Side-chain changes in a minibinder against a Desulfovibrionaceae histidine kinase

The target was a histidine kinase from Desulfovibrionaceae, possibly a single domain of it.

Target sequence: MTHDARQRALFFLLGDHRLTPAEAAEALTVASTVLDKGLARLLEAADTANAPLCAETAHSLKGNLLNLGLPELAQTAQYATDTARQGRLDDVRAAGQTLALALSPLLPRH

Starting binder sequence: MSDEVIRRLARKVERVIRENPDIETIPQVVEAAKRVVEDEYPDASEGRALRIAGRVLLHLLNSPAGDIFGDIPEEMLRIAFRALLRVPD

Predicted complex (target, then binder):
Amino acid sequence: MTHDARQRALFFLLGDHRLTPAEAAEALTVASTVLDKGLARLLEAADTANAPLCAETAHSLKGNLLNLGLPELAQTAQYATDTARQGRLDDVRAAGQTLALALSPLLPRH
Amino acid sequence: MSDEVIRRLARKVERVIRENPDIETIPQVVEAAKRVVEDEYPDASEGRALRIAGRVLLHLLNSPAGDIFGDIPEEMLRIAFRALLRVPD
Repeated sequence: MTHDARQRALFFLLGDHRLTPAEAAEALTVASTVLDKGLARLLEAADTANAPLCAETAHSLKGNLLNLGLPELAQTAQYATDTARQGRLDDVRAAGQTLALALSPLLPRH
Repeated sequence: MSDEVIRRLARKVERVIRENPDIETIPQVVEAAKRVVEDEYPDASEGRALRIAGRVLLHLLNSPAGDIFGDIPEEMLRIAFRALLRVPD
């Protein structure tokens, strides 16, 4: 059975973080806002050729994804971090778009 | 538990986190704090150790040492650390 990113994050918050369902829902709301803002910032930084901000933002996204139990997506964020440090901003943008699609179930507009 | 004990444990937890860059996630931070408490109080139940760890981590979050938590959103840290205060024995 395949779970989308929201359900995987929920299971992780209930288990590894030891949260009640109400606390996990609150944590998901916080995470949704943080991820939405981080993705927007990453893509804007790539569009304005701000490689240091790309790297900083992608690194922050990686940490947030690890805290939600989404290690494959955290790997994508790490790739974006490394790629930004190499100045390959088209590839950073592509990684950000991949993240946005995969994280859609967690984002506020979903 | 006295405020002095909490501050002493907090210094130990801060040192562990700063010295171990592999501690990246909230569950890893919680585990590190729990182990510091268990070393100090080896007869404590896991639940008691987690409750003390929660008080210690909230103390750190409210202090300048809270930069050890990096870019983790403060609201997320508070949700996670306060939840520890309710863990039964």

All structures and binding outcomes described here were computed rather than measured.

The first variant changed binder Glu46 to Asp, Met76 to Gln and Arg86 to Asp, and the modelled interaction got much weaker. The binder adopted a different pose. Met76 had packed against target Ala27, Val30 and Ala31, whereas Gln76 met target Thr29. Arg86 had formed a salt bridge with target Glu23, whereas the oppositely charged Asp86 paired with target Arg6. The starting design remained the running best.

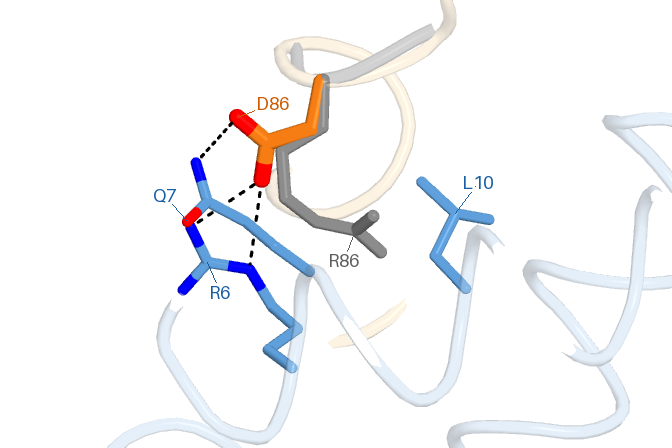
Arg86 to Asp near target Arg6, Gln7 and Leu10, with the old binder laid onto the new pose (old side chain gray, new orange, target residues blue). Each close-up shows one of several predicted models, with close polar atoms joined by dashes; only those that persist from model to model count as bonds in the text.

Changing Glu75 to Asp, Arg82 to Leu and Arg86 to Leu gave a much poorer predicted binder. It could not be placed reliably on the target. Leucine cannot form the salt bridge to target Glu23, and the shorter Asp75 may not have reached target Val30 as Glu75 had.

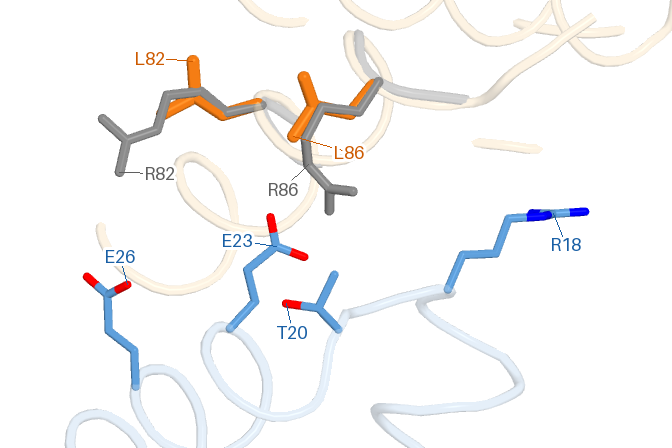
Arg86 to Leu and Arg82 to Leu, laid onto the earlier pose, with target Arg18, Thr20, Glu23 and Glu26.

With Leu50 to Pro, Ala80 to Val and Arg86 to Lys, predicted affinity was lower. Lys86 kept the salt bridge to target Glu23, and Val80 rested against target His17, but binder Pro27 lost its packing on target Phe12. Proline may also have strained the helix at position 50.

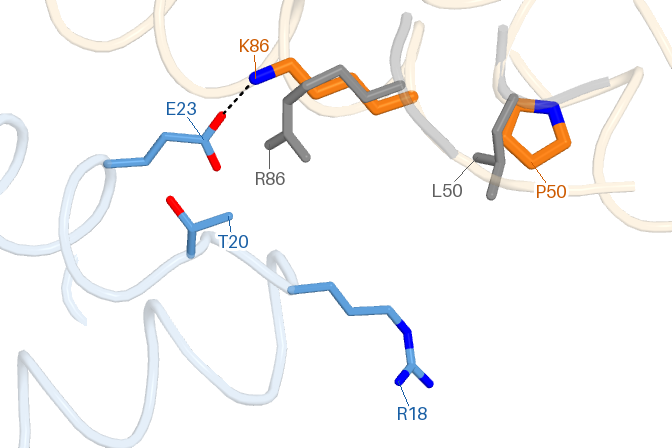
Arg86 to Lys and Leu50 to Pro, with target Arg18, Thr20 and Glu23.

Thr25 to Ser, Ala80 to Arg and Arg86 to Asp brought a large predicted loss. No dependable binding arrangement emerged. Thr25, which had packed against target Leu66, lost a methyl group, and Asp86 would be expected to repel target Glu23.

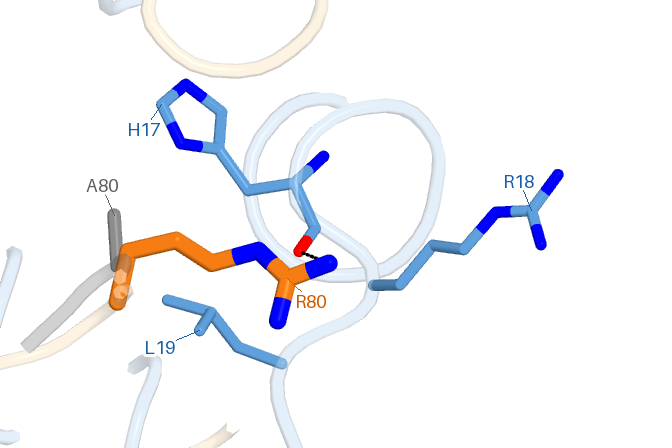
Ala80 to Arg, with target His17, Arg18 and Leu19.

Glu24 to Gly, Leu50 to Tyr and Ala80 to Pro left predicted affinity about the same. Tyr50 packed against and hydrogen-bonded to target Arg18, which Leu50 had only grazed, while Gly24 gave up light contact with target Leu66 and Asn67. These effects may have cancelled, and the changes were not kept.

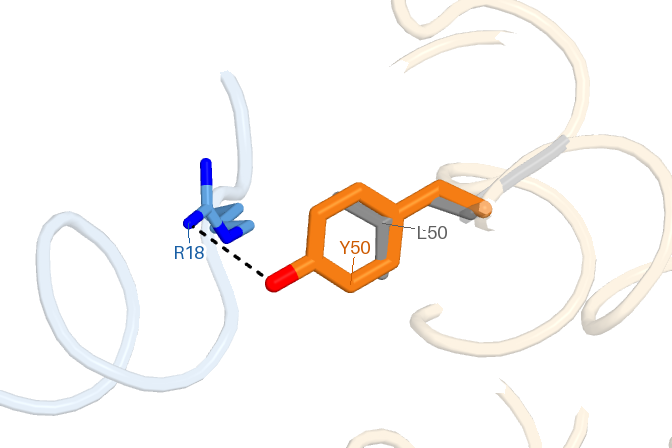
Leu50 to Tyr, with target Arg18.

A variant with Thr25 to Ser, Pro27 to Asn and Arg86 to Asn was expected to be a much weaker binder. Its position on the target was uncertain. Pro27 had lain against target Phe12, Asp16 and His17, but neutral Asn86 also ruled out the salt bridge, so the cause could not be isolated.

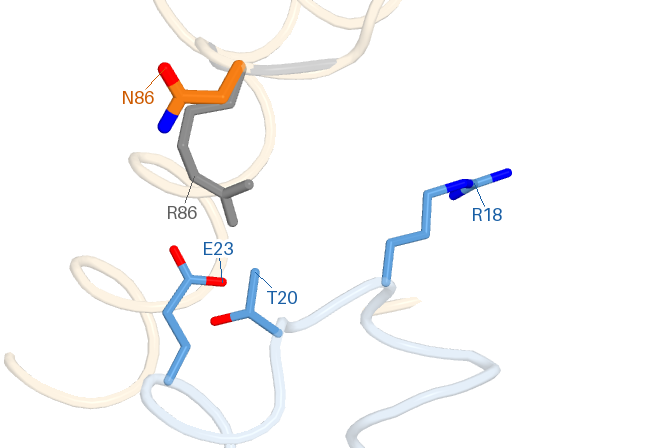
Arg86 to Asn, laid onto the earlier pose, with target Arg18, Thr20 and Glu23.

After Ile26 to Ala, Ala80 to Arg and Arg86 to Lys, the modelled interaction got much weaker. Ala26 retained the backbone hydrogen bond to target Asn67 but lost isoleucine's packing on that residue and target His17. Lys86 only brushed target Glu23, and binder Pro27 left target Phe12. New contacts, including those of Arg80 with target His17, apparently did not compensate.

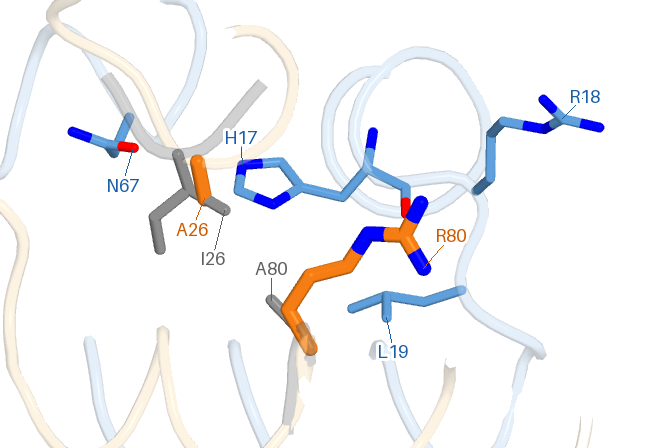
Ile26 to Ala and Ala80 to Arg, with target His17, Arg18, Leu19 and Asn67.

Ile26 to Gln, Ala80 to Ile and Arg82 to Leu made little difference to predicted affinity. Gln26 kept both the backbone bond and the packing at target Asn67. It lost target His17, but Ile80 now packed there, perhaps making up the difference. Position 82 had no lasting target contact before or after. The starting design was still the running best.

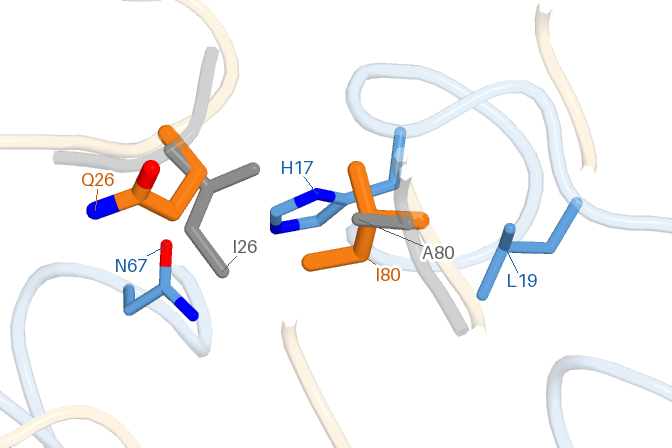
Ile26 to Gln and Ala80 to Ile, with target His17, Leu19 and Asn67.

Leu50 to Gly, Ile79 to Val and Arg82 to His produced a far poorer predicted binder. The complex could not be modelled with confidence. Ile79 had nestled against target Leu19, Glu26 and Ala27, a space valine may underfill, and glycine may have destabilized the helix at position 50.

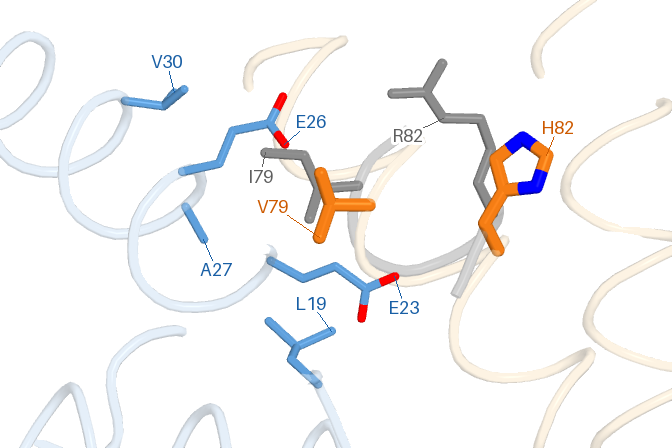
Ile79 to Val and Arg82 to His, with target Leu19, Glu23, Glu26, Ala27 and Val30.

With Ser2 to Arg, Ile6 to Val and Pro27 to Asn, predicted affinity was higher. Positions 2 and 6 made no sustained target contact, and Asn27 only grazed target Phe12, Asp16 and His17, where proline had packed. Binder Arg86 gained a hydrogen bond to the backbone of target Arg18, but the contacts did not clearly explain the result. All three changes were carried into the new running best.

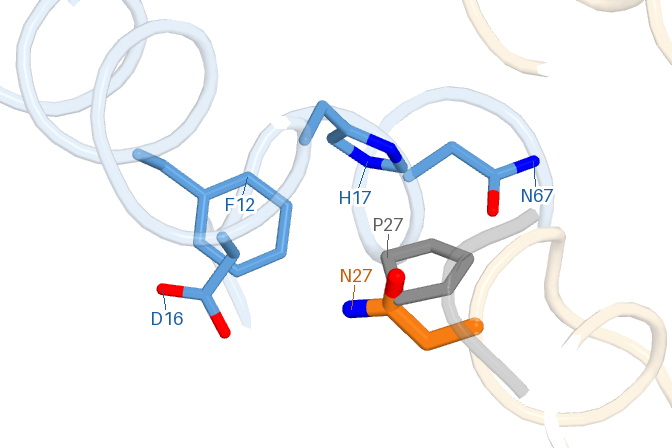
Pro27 to Asn, with target Phe12, Asp16, His17 and Asn67.

Against this running best, Glu24 to Asp, Asn27 to Tyr and Met76 to Ile gave a large predicted loss. Asp24 lost a light contact with target Lys62, and Tyr27 made no stable contact, perhaps being too bulky for the site. Ile76 kept methionine's packing on target Ala27 and Val30 and added target Ala31, so its contacts offered no explanation.

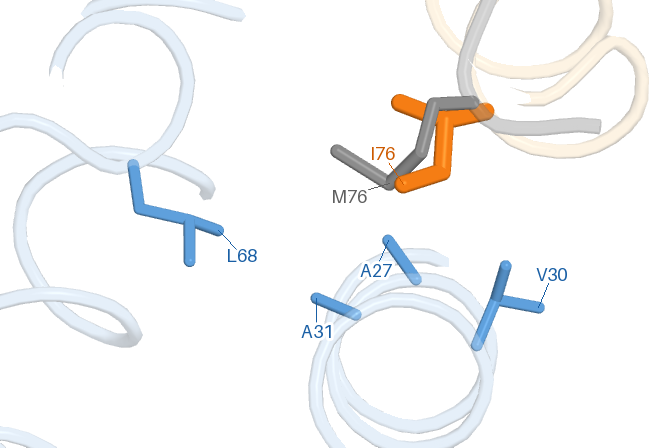
Met76 to Ile, with target Ala27, Val30, Ala31 and Leu68.

Changing Glu24 to Leu, Ile26 to Leu and Ala83 to Ser made the modelled interaction much weaker. Leu24 lost touch with target Lys62. Leu26 preserved the backbone bond to target Asn67 but no longer packed against it, suggesting that side-chain shape mattered. Ser83 added a hydrogen bond to the backbone of target His17, evidently without offsetting the losses.

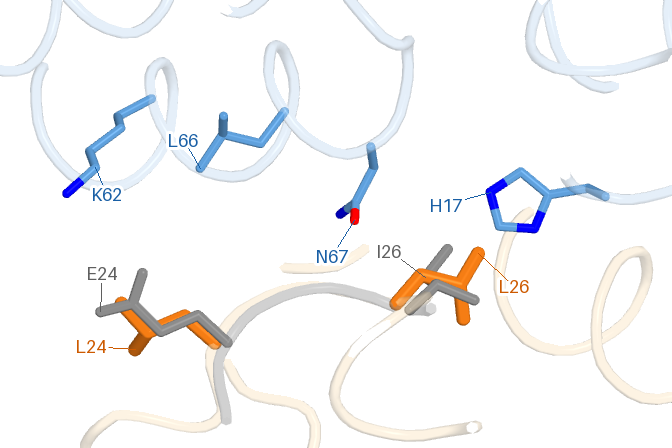
Ile26 to Leu and Glu24 to Leu, with target His17, Lys62, Leu66 and Asn67.

The variant carrying Glu24 to Gln, Asp71 to Lys and Ala83 to Val was expected to be a far weaker binder. No reliable pose was found. The original residues had made only light contacts, which explained little, although valine may have crowded target His17, Arg18 and Leu19.

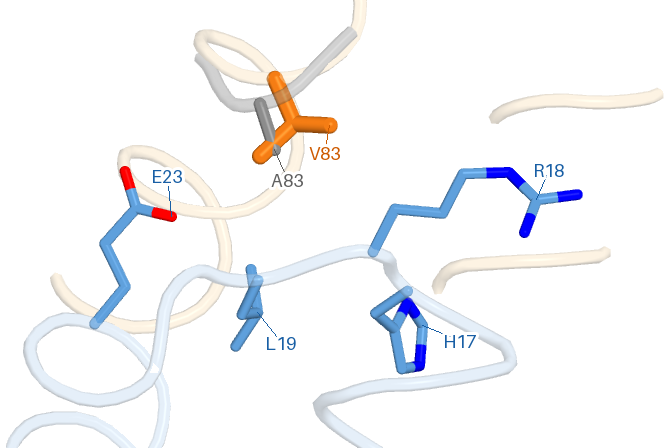
Ala83 to Val, with target His17, Arg18, Leu19 and Glu23.

For Ile26 to Pro, Asp71 to Ser and Met76 to Arg, predicted affinity was much lower. The binder's placement was again unresolved. Proline lacks an amide hydrogen and may have disrupted the backbone bond to target Asn67, while arginine would bring a charge to the nonpolar surface of target Ala27 and Val30.

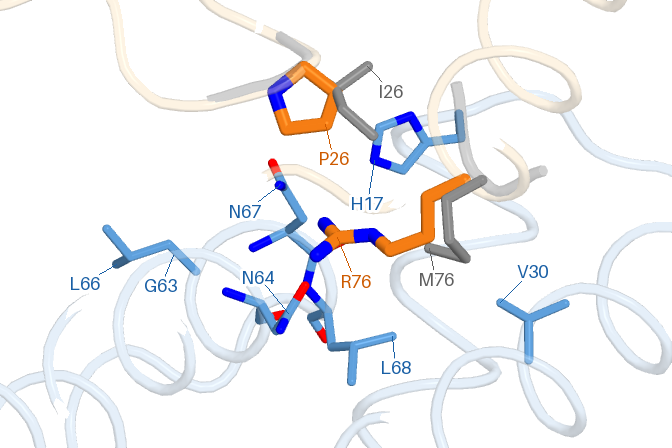
Met76 to Arg and Ile26 to Pro, laid onto the earlier pose, with target residues including His17, Val30 and Asn67.

Asn27 to Leu, Asn62 to Asp and Val87 to Ala yielded a better predicted binder. Leu27 packed against target Phe12, Asp16 and His17, which asparagine had only skimmed. Asp62 and Ala87 made no persistent target contact, and binder Arg86 lost its bond to the backbone of target Arg18. Leucine's hydrophobic packing was the likeliest cause, though it was not tested alone. This variant became the running best.

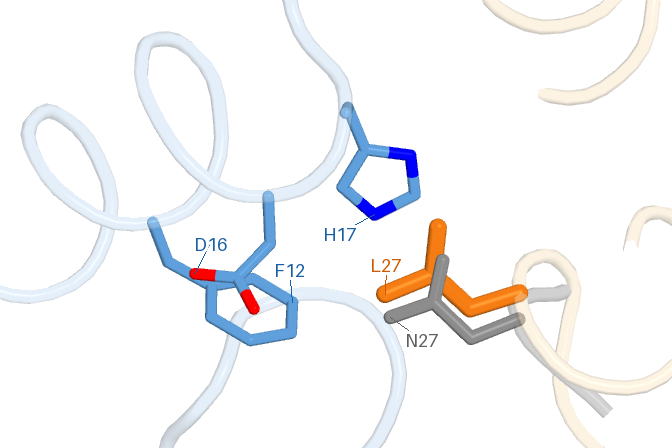
Asn27 to Leu, with target Phe12, Asp16 and His17.

A large predicted loss followed Glu75 to Ile, Ile79 to His and Ala83 to His. The pose shifted, and position 75 moved from target Val30 to Glu23 and Ala27. His79 retained only target Leu19, and His83 made no lasting contact. Binder Ile26 lost its packing and Leu27 left target Phe12, suggesting that the bulky, polar rings fitted poorly.

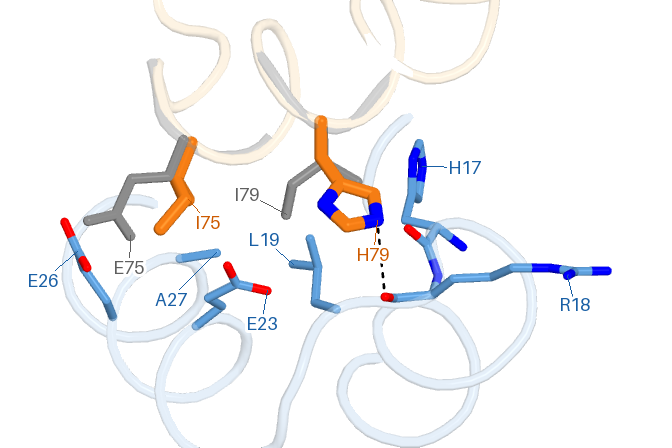
Ile79 to His and Glu75 to Ile, with the old binder laid onto the new pose, near target Leu19, Glu23, Glu26 and Ala27.

Leu27 to Met, Leu50 to Ile and Pro73 to Leu made the modelled interaction much weaker. Met27 kept target Asp16 and His17 but missed Phe12, and Ile50 lost a glancing contact with target Arg18. Leu73 packed on target Val34 as proline had, though it may have loosened the binder's loop.

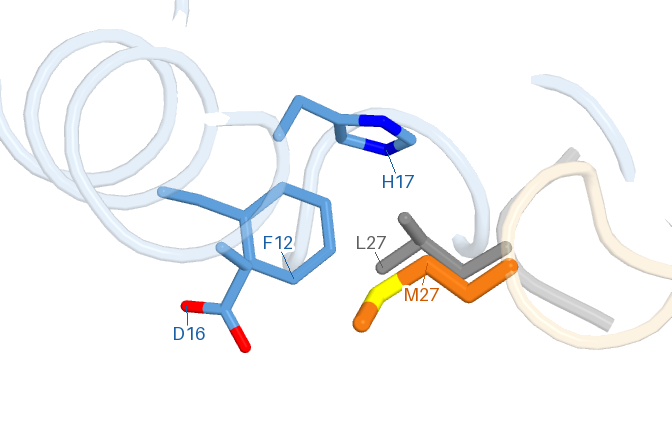
Leu27 to Met, with target Phe12, Asp16 and His17.

The best design overall carried Ser2 to Arg, Ile6 to Val, Pro27 to Leu, Asn62 to Asp and Val87 to Ala. It was a far better predicted binder than the starting design, and its interface was modelled with confidence.

Final binder sequence: MRDEVVRRLARKVERVIRENPDIETILQVVEAAKRVVEDEYPDASEGRALRIAGRVLLHLLDSPAGDIFGDIPEEMLRIAFRALLRAPD

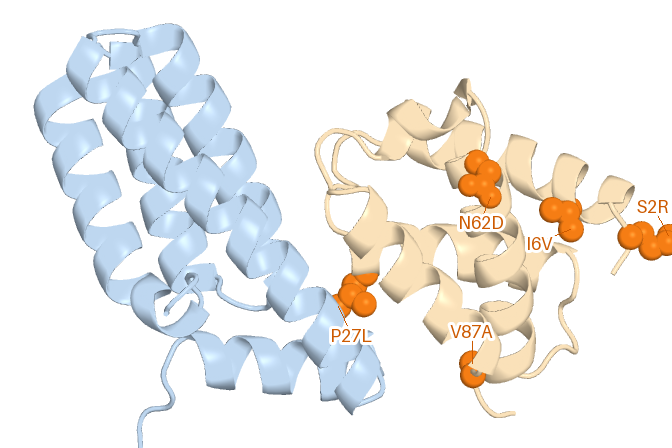
The final complex, with the target pale blue, the binder pale orange and side chains that differ from the start as orange spheres.

Because changes always came in groups, preferences at single positions remained inferences. Along one stretch of the binder, the predictions favored Thr25 against target Leu66, Ile26 against target His17 and Asn67 with its backbone bond intact, and a branched, nonpolar Leu27 against target Phe12, Asp16 and His17. Along the other, they favored Pro73 on target Val34, Glu75 on target Val30, and hydrophobic Met76 and Ile79 over target Leu19, Glu26, Ala27 and Val30. They also favored a small Ala83 and the long, positive Arg86 paired with target Glu23; every variant replacing that arginine was a predicted loss. The predictions argued against alanine or proline at binder position 26, polar or charged groups at 76, and bulky rings at 27, 79 or 83.